Client: My target is a DUF7674 family protein from Rhodocyclales, possibly just one domain of it, and my binder is a nanobody. How does the starting design sit?

Target: MQTNAEFFRDARSKFPSLTEKADFHHLKYWGETPSEEQDSYSWFESVARALNSEMKREAYVKETRDFFAYVATILGNSSTEVQNCIDVAFVENLFWEVSPTKAGPYWALLPKSLQELYVDFHHRTPL

Starting nanobody: QVQLVESGGGLVQPRGSLRLSCAASGFTFSYYNMSWYRQAPGKEREMVSTIKGDGSKTNYSDSVKGRFTISRDNAKNTVYLHMNSLKPEDTAVYYCNAGSFGRGPWGQGTQVTVSS

Here is the predicted structure of the unmutated complex.
Amino acid sequence: MQTNAEFFRDARSKFPSLTEKADFHHLKYWGETPSEEQDSYSWFESVARALNSEMKREAYVKETRDFFAYVATILGNSSTEVQNCIDVAFVENLFWEVSPTKAGPYWALLPKSLQELYVDFHHRTPL
Amino acid sequence: QVQLVESGGGLVQPRGSLRLSCAASGFTFSYYNMSWYRQAPGKEREMVSTIKGDGSKTNYSDSVKGRFTISRDNAKNTVYLHMNSLKPEDTAVYYCNAGSFGRGPWGQGTQVTVSS
């Protein structure tokens, strides 16, 4: 995976249900629907926001696991551009406003490589 | 360590203008969207404006559209808020924020007082 545009397209193709959820949050924050040209990086902030919303509802567990595994695979086989998007746009924003009790099951599903990115930035777990 | 330092606040007359600055350090500034929030006494902190890391997109709350302009200078690690046509209801502590959705980190804030 060489560019955020490729990552954006691939994620949206493979995870259409999550895409719909992320697009809702993106529209709410940025005032317009995401475009590949302008939003391939920031859309992943909206993906994290969408997953956090599902964590608060204690829902979407299997789909979240599958997406976490997908992102961890991309992290291991991608350019610095895409790795930065995963780290800053996605992982840093995970678990925001999710209580420790509700975060626990989803943290347990987060691959170690992504957990390390989170802890490297936040200096704590979400638990 | 991440630091955000707001400046440029003060007392200003209605219809006046101010330019706020937020100096950032301790992180790769261009990677982060930057935002201005404000908090008036007894009210919740509310989003004022946001700008993408590369400056390519901005958004504004309805209460400030057409009056305020957010900008950034990635060479100086600084985000700005140019405030025009100020109203008494703009009186608040203004905070800059790194990231999106109001996550943080936050600066200490700068007071803006619009007094008639």

Consultant: Every structure and effect here is a computer prediction, with no binding measurements behind it. Numbering is sequential along each chain, not by an antibody scheme. The nanobody's CDR2 gathers around the target's helical Tyr29 and Trp30 and the acidic Glu32 and Asp39. CDR1 and CDR3 reach the target's Glu45 and a patch around Val88 and Glu92.

Client: What's the likely effect of T50V+N59H?

Consultant: Likely a large loss in binding. In CDR2, Thr50 and Asn59 both hydrogen-bond to the target's Tyr29 and lie against its Trp30. The variant has no reliable placement. Valine lacks threonine's hydroxyl and histidine is bulkier than asparagine, so either could be responsible.

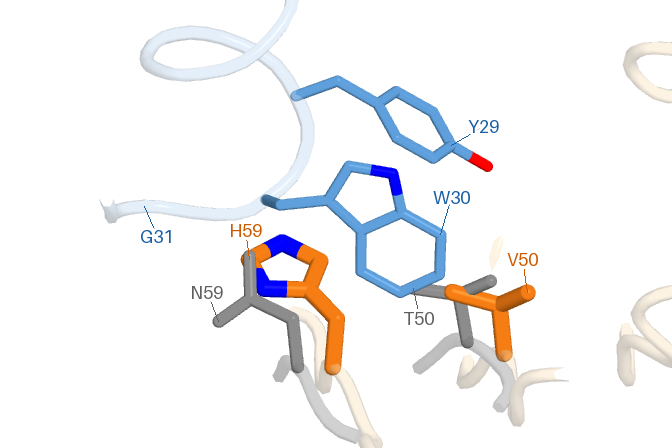
T50V and N59H near the target's Tyr29 and Trp30, with old side chains gray, new ones orange and target residues blue. Each close-up shows one of several predicted models, with close polar atoms joined by dashes; the description keeps to bonds found in a majority of the models.

Client: With K52Y+F101S, would the complex be more or less stable?

Consultant: Much less stable, the prediction says, with no settled binding mode. Lys52 in CDR2 touches the target's Trp30 and makes polar links to Gln38, Asp39 and Ser42. Phe101 in CDR3 rests against the target's Tyr29, Glu45, Ser46 and Arg49. A charge and a broad contact surface go together, so their effects can't be separated.

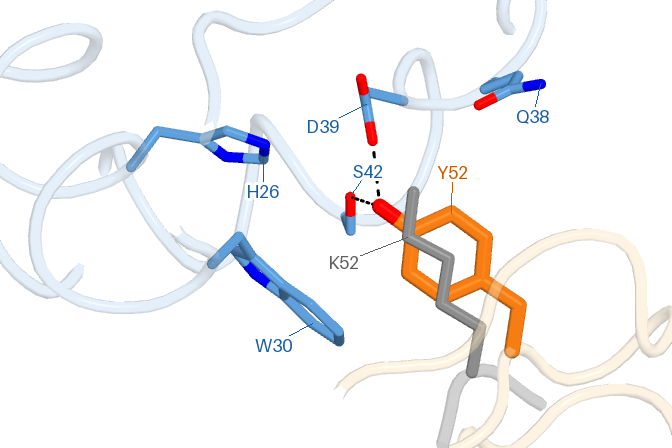
K52Y beside the target's Trp30, Gln38, Asp39 and Ser42.

Client: Does F101Q improve recognition of the target?

Consultant: No, predicted recognition worsens sharply, and the docking becomes uncertain. This isolates the binder's Phe101. Its flat ring probably covers the target's Tyr29 and the carbon portions of Glu45 and Arg49 in a way that flexible, polar glutamine cannot.

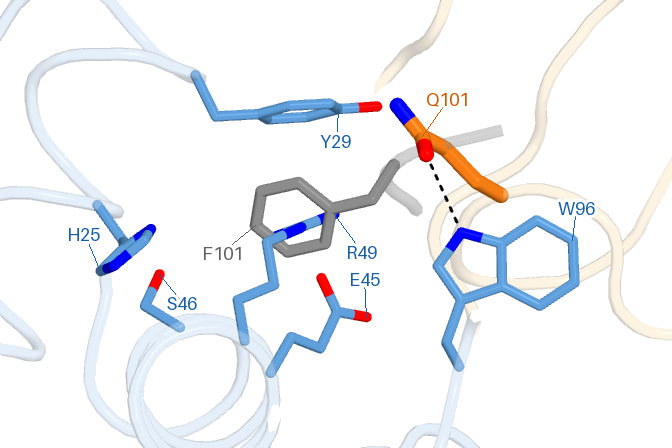
F101Q among the target's Tyr29, Glu45, Ser46 and Arg49.

Client: Is G99P a gain-of-affinity substitution?

Consultant: No, it greatly reduces predicted affinity and leaves no dependable pose. Gly99 in CDR3 only grazes the target's Tyr29, so lost contacts explain little. Proline restricts the backbone and may distort the loop carrying Phe101.

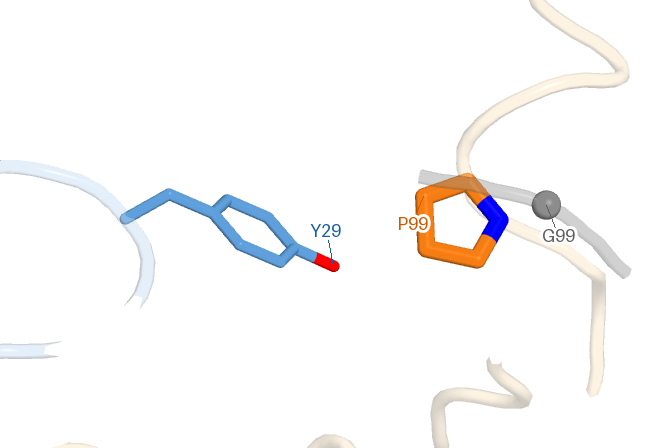
G99P near the target's Tyr29, with the variant laid onto the earlier design's pose.

Client: How would you classify N33H: enhancing, neutral or detrimental?

Consultant: Detrimental to predicted affinity. Asn33 in CDR1 lies against the target's Trp30 and hydrogen-bonds to its Glu45. With histidine the placement is uncertain; perhaps a rigid ring can't reproduce the amide's bonding geometry.

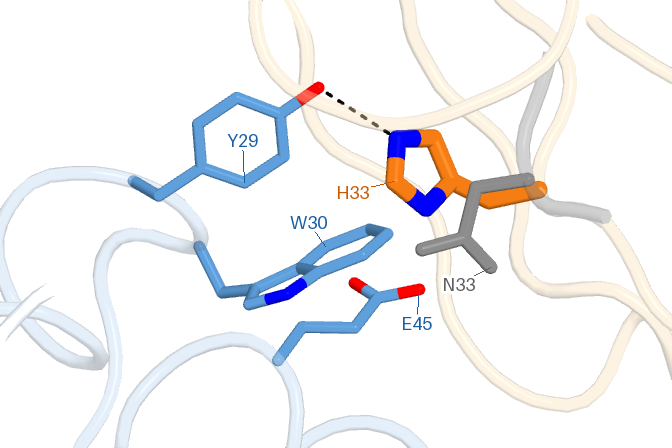
N33H beside the target's Tyr29, Trp30 and Glu45.

Client: Would a Y32I+S35G variant lose its grip?

Consultant: No, its modelled grip stays about the same. In CDR1, Ile32 keeps Tyr32's contact with the target's Val88 but loses Glu92. Gly35 gives up Ser35's hydrogen bond to the target's Tyr29, and the binder's Tyr31 loses its contacts. New hydrogen bonds from the binder's Ser100 to the target's Tyr29 and Arg49 may compensate. The starting design remains the running best.

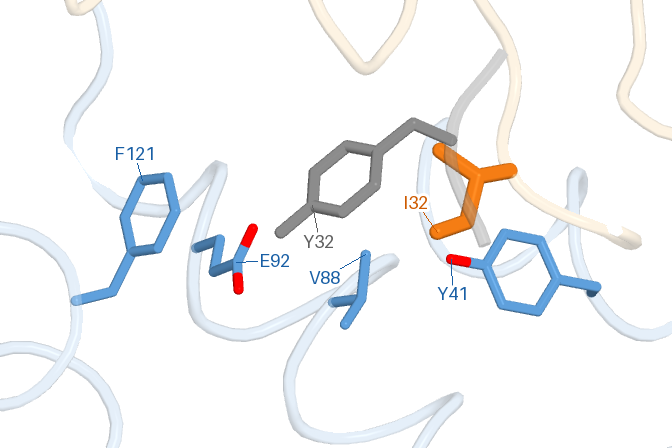
Y32I near the target's Val88 and Glu92.

Client: What would R103L likely do?

Consultant: Likely a loss in binding. Arg103 in CDR3 forms a salt bridge with the target's Glu92, hydrogen-bonds to Asn93 and leans on Trp96. Leucine keeps only Trp96, and the binder's Tyr32 also lets go of Glu92. Although Phe101 gains contacts, hydrophobic packing seems a poor substitute for pairing with that acid.

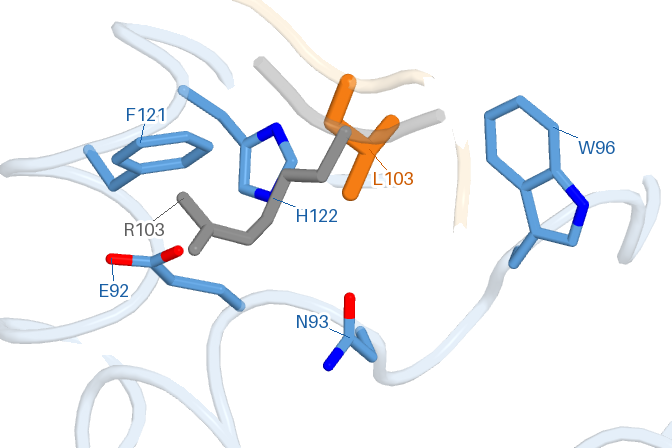
R103L near the target's Glu92, Asn93 and Trp96, with the old binder laid onto the new pose.

Client: Would Y31R make the complex more or less stable?

Consultant: Far less stable in the prediction, with no convincing pose. Tyr31 in CDR1 sits against the target's Asn84 and Val88, while its backbone hydrogen-bonds to the target's Tyr41. Arginine could in principle keep a backbone bond, so the trouble may be a charged side chain on that uncharged patch.

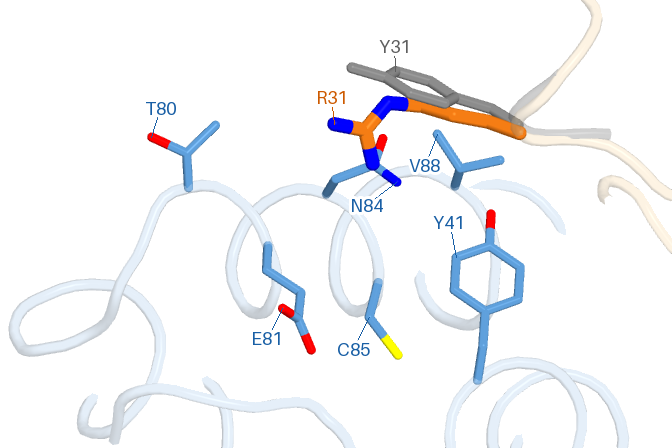
Y31R near the target's Tyr41, Asn84 and Val88, with the variant laid onto the earlier design's pose.

Client: Does K57R confer better recognition?

Consultant: Yes, predicted recognition improves. Lys57 in CDR2 touches the target's Trp30 and forms salt bridges with its Glu32 and Asp39. Arginine keeps all of this and adds a hydrogen bond to the target's Gln38, though Phe101 slips off Ser46. Its broad guanidinium group can probably serve more partners at once. This becomes the running best.

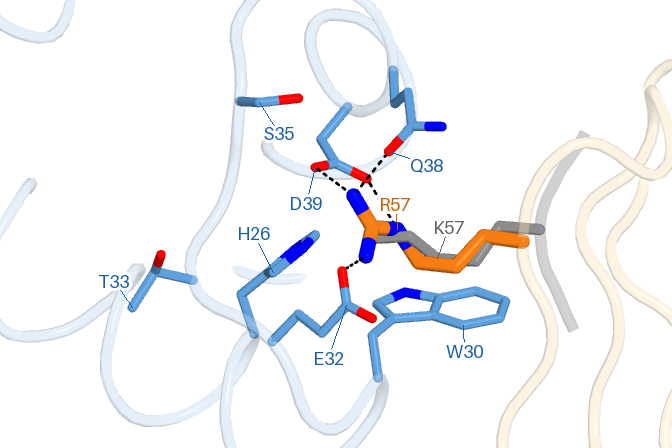
K57R among the target's Trp30, Glu32, Gln38 and Asp39.

Client: On that background, does N33Q+S100A gain affinity?

Consultant: Yes, predicted affinity improves. Gln33 keeps asparagine's links to the target's Trp30 and Glu45, and now also touches and hydrogen-bonds to Tyr29. In CDR3, Ala100 trades serine's hydrogen bond with Glu45 for simple packing. The longer amide plausibly reaches further while staying more adaptable than histidine, but neither substitution can take the credit alone. Both join K57R in the running best.

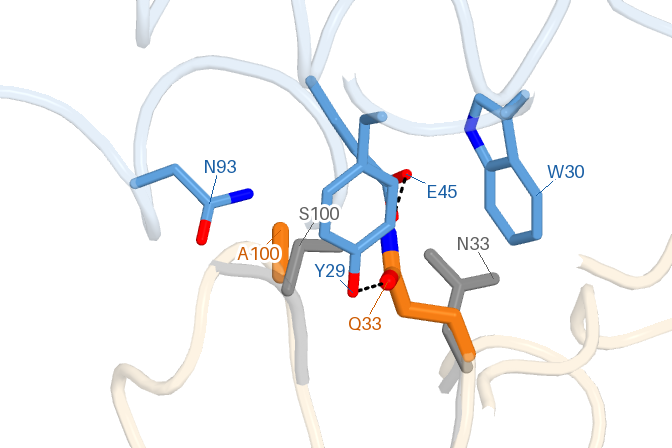
N33Q and S100A beside the target's Tyr29, Trp30 and Glu45.

Client: Is Y32F+N59Q enhancing, neutral or detrimental?

Consultant: Strongly detrimental, as modelled, with no trustworthy pose. Phenylalanine lacks the hydroxyl that Tyr32 offers the target's Glu92, and glutamine lengthens the amide that Asn59 presents to the backbone of the target's Tyr29. The Ile32 design tolerates losing the Glu92 bond, which casts suspicion on position 59 without proving it.

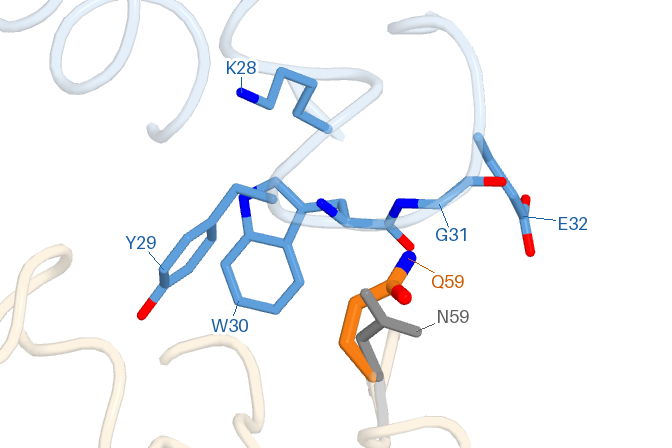
N59Q near the target's Tyr29 and Trp30, with the variant laid onto the earlier design's pose.

Client: Would S56A+F101D loosen the grip?

Consultant: Yes, the predicted grip loosens greatly, and the placement is unresolved. Ser56 in CDR2 merely brushes the target's Gln38. Aspartate at 101 removes the ring and puts negative charge near the target's Glu45. Given F101Q, it is the likelier cause.

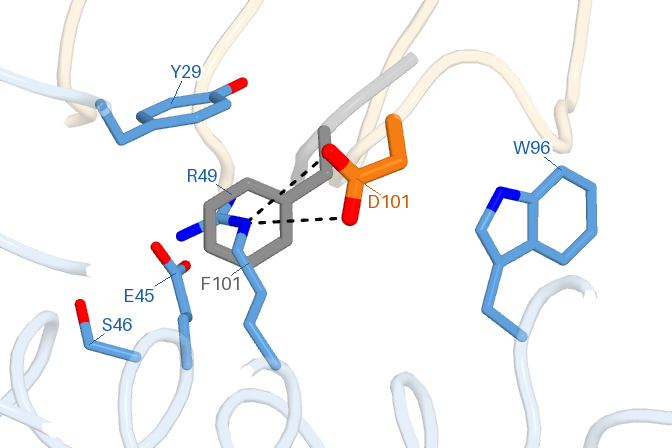
F101D among the target's Tyr29, Glu45 and Arg49.

Client: What's the likely effect of Y32R?

Consultant: Likely a large loss in binding. Arg32 makes a salt bridge with the target's Glu92 but abandons Val88, which both tyrosine and isoleucine cover. The binder's Tyr31 also loses Val88 and its backbone bond to the target's Tyr41. Nonpolar cover of Val88 may matter more than a second charge partner for Glu92.

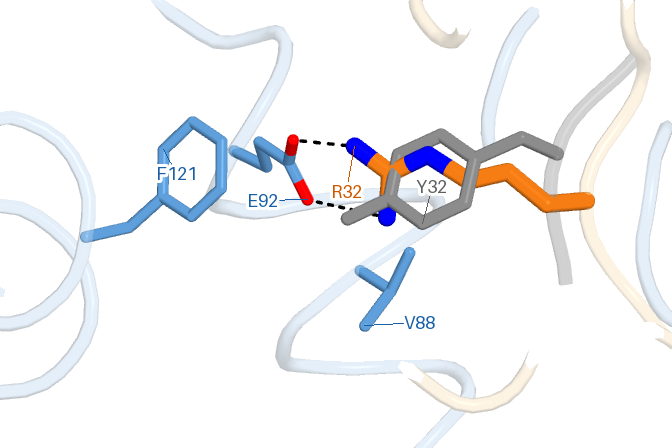
Y32R near the target's Val88 and Glu92.

Client: With I51S+N59D, is the complex more or less stable?

Consultant: The prediction is much less stable, with no clear docking. Ile51 in CDR2 hardly meets the target's Trp30 but may support its own loop. Unlike Asn59, aspartate can't donate a side-chain hydrogen bond to the backbone of the target's Tyr29. Either change could do the damage.

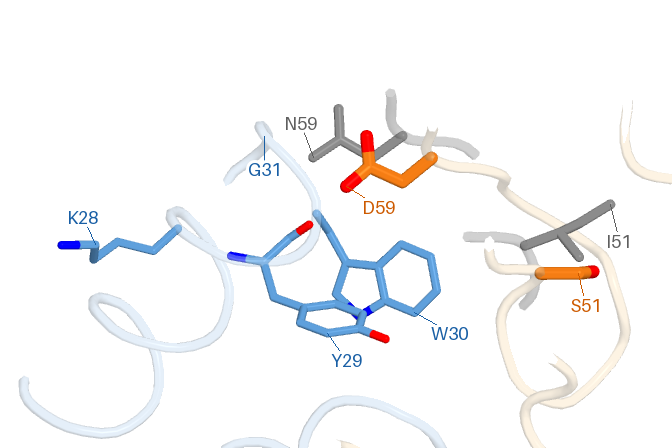
I51S and N59D near the target's Tyr29 and Trp30.

Client: Does R103P improve recognition?

Consultant: No, predicted recognition is far worse, and no firm pose emerges. Like leucine, proline can't make Arg103's polar links to the target's Glu92 and Asn93. It may also bend CDR3 away from a useful shape.

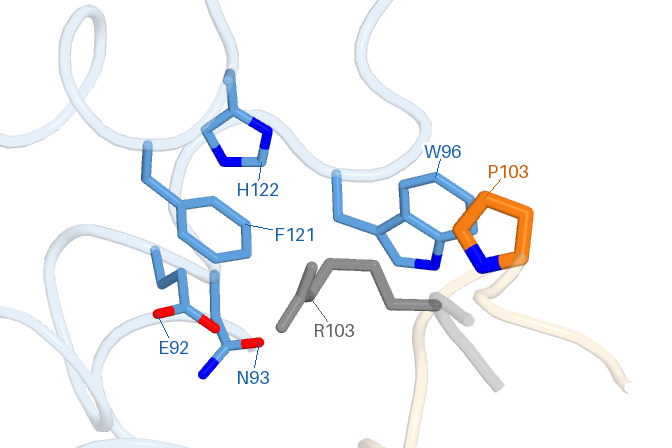
R103P near the target's Glu92, Asn93 and Trp96, with the variant laid onto the earlier design's pose.

Client: Is K52Q a gain-of-affinity substitution?

Consultant: Yes, predicted affinity improves. Gln52 stays against the target's Trp30 and exchanges lysine's salt bridge with Asp39 for a hydrogen bond. It loses the bonds to the target's Gln38 backbone and Ser42, but packs against Ser42, while the binder's Ser56 and Arg57 settle onto Gln38. With Arg57 already pairing with Asp39, a neutral neighbour may let CDR2 fit more closely. This substitution is kept.

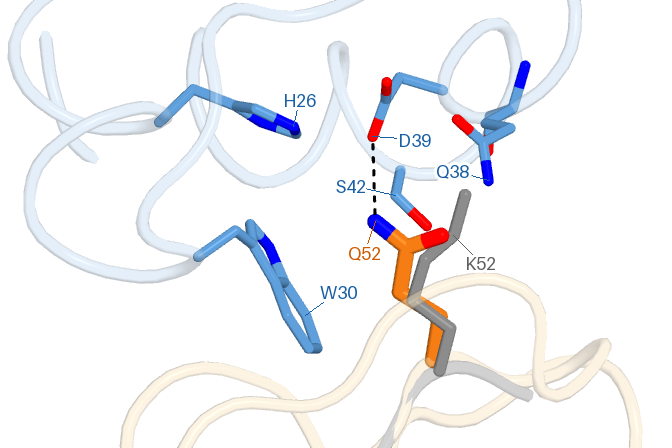
K52Q beside the target's Trp30, Gln38, Asp39 and Ser42.

Client: Which design is best overall?

Consultant: The one carrying N33Q+K52Q+K57R+S100A. It is predicted to bind far better than the start, with a confidently modelled interface.

Final nanobody: QVQLVESGGGLVQPRGSLRLSCAASGFTFSYYQMSWYRQAPGKEREMVSTIQGDGSRTNYSDSVKGRFTISRDNAKNTVYLHMNSLKPEDTAVYYCNAGAFGRGPWGQGTQVTVSS

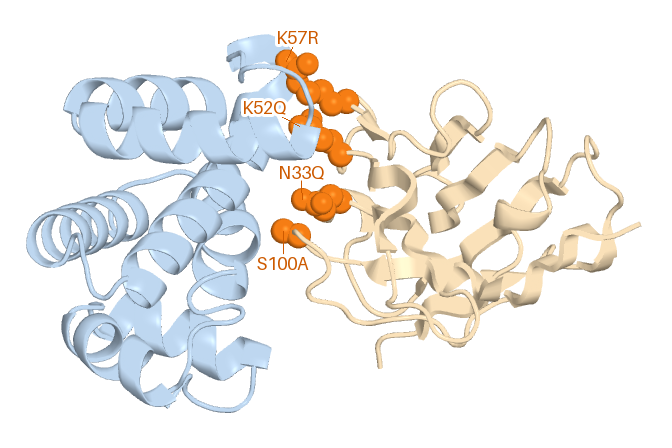
The whole final complex, with the target pale blue, the binder pale orange and side chains that differ from the start as orange spheres.

Client: So what does this target want from a binder?

Consultant: The predictions favor close cover of its Tyr29 and Trp30, with hydrogen bonds around their edges. On the binder, that means an aromatic ring at 101 and glutamine at 33, paired with alanine at 100. Thr50 and Asn59 are best retained, though their replacements appear only in pairs.

They favor arginine at 57 for the target's Gln38 and Asp39, neutral glutamine beside it at 52, and arginine at 103 for the target's Glu92. Its Val88 patch suits uncharged packing from the binder's Tyr31 and Tyr32.

They disfavor arginine at 31 or 32, histidine at 33, small or polar replacements at 101, leucine at 103, and proline at 99 or 103. A salt bridge is no guarantee: Y32R adds one and predicted binding falls, while K52Q removes one and it rises.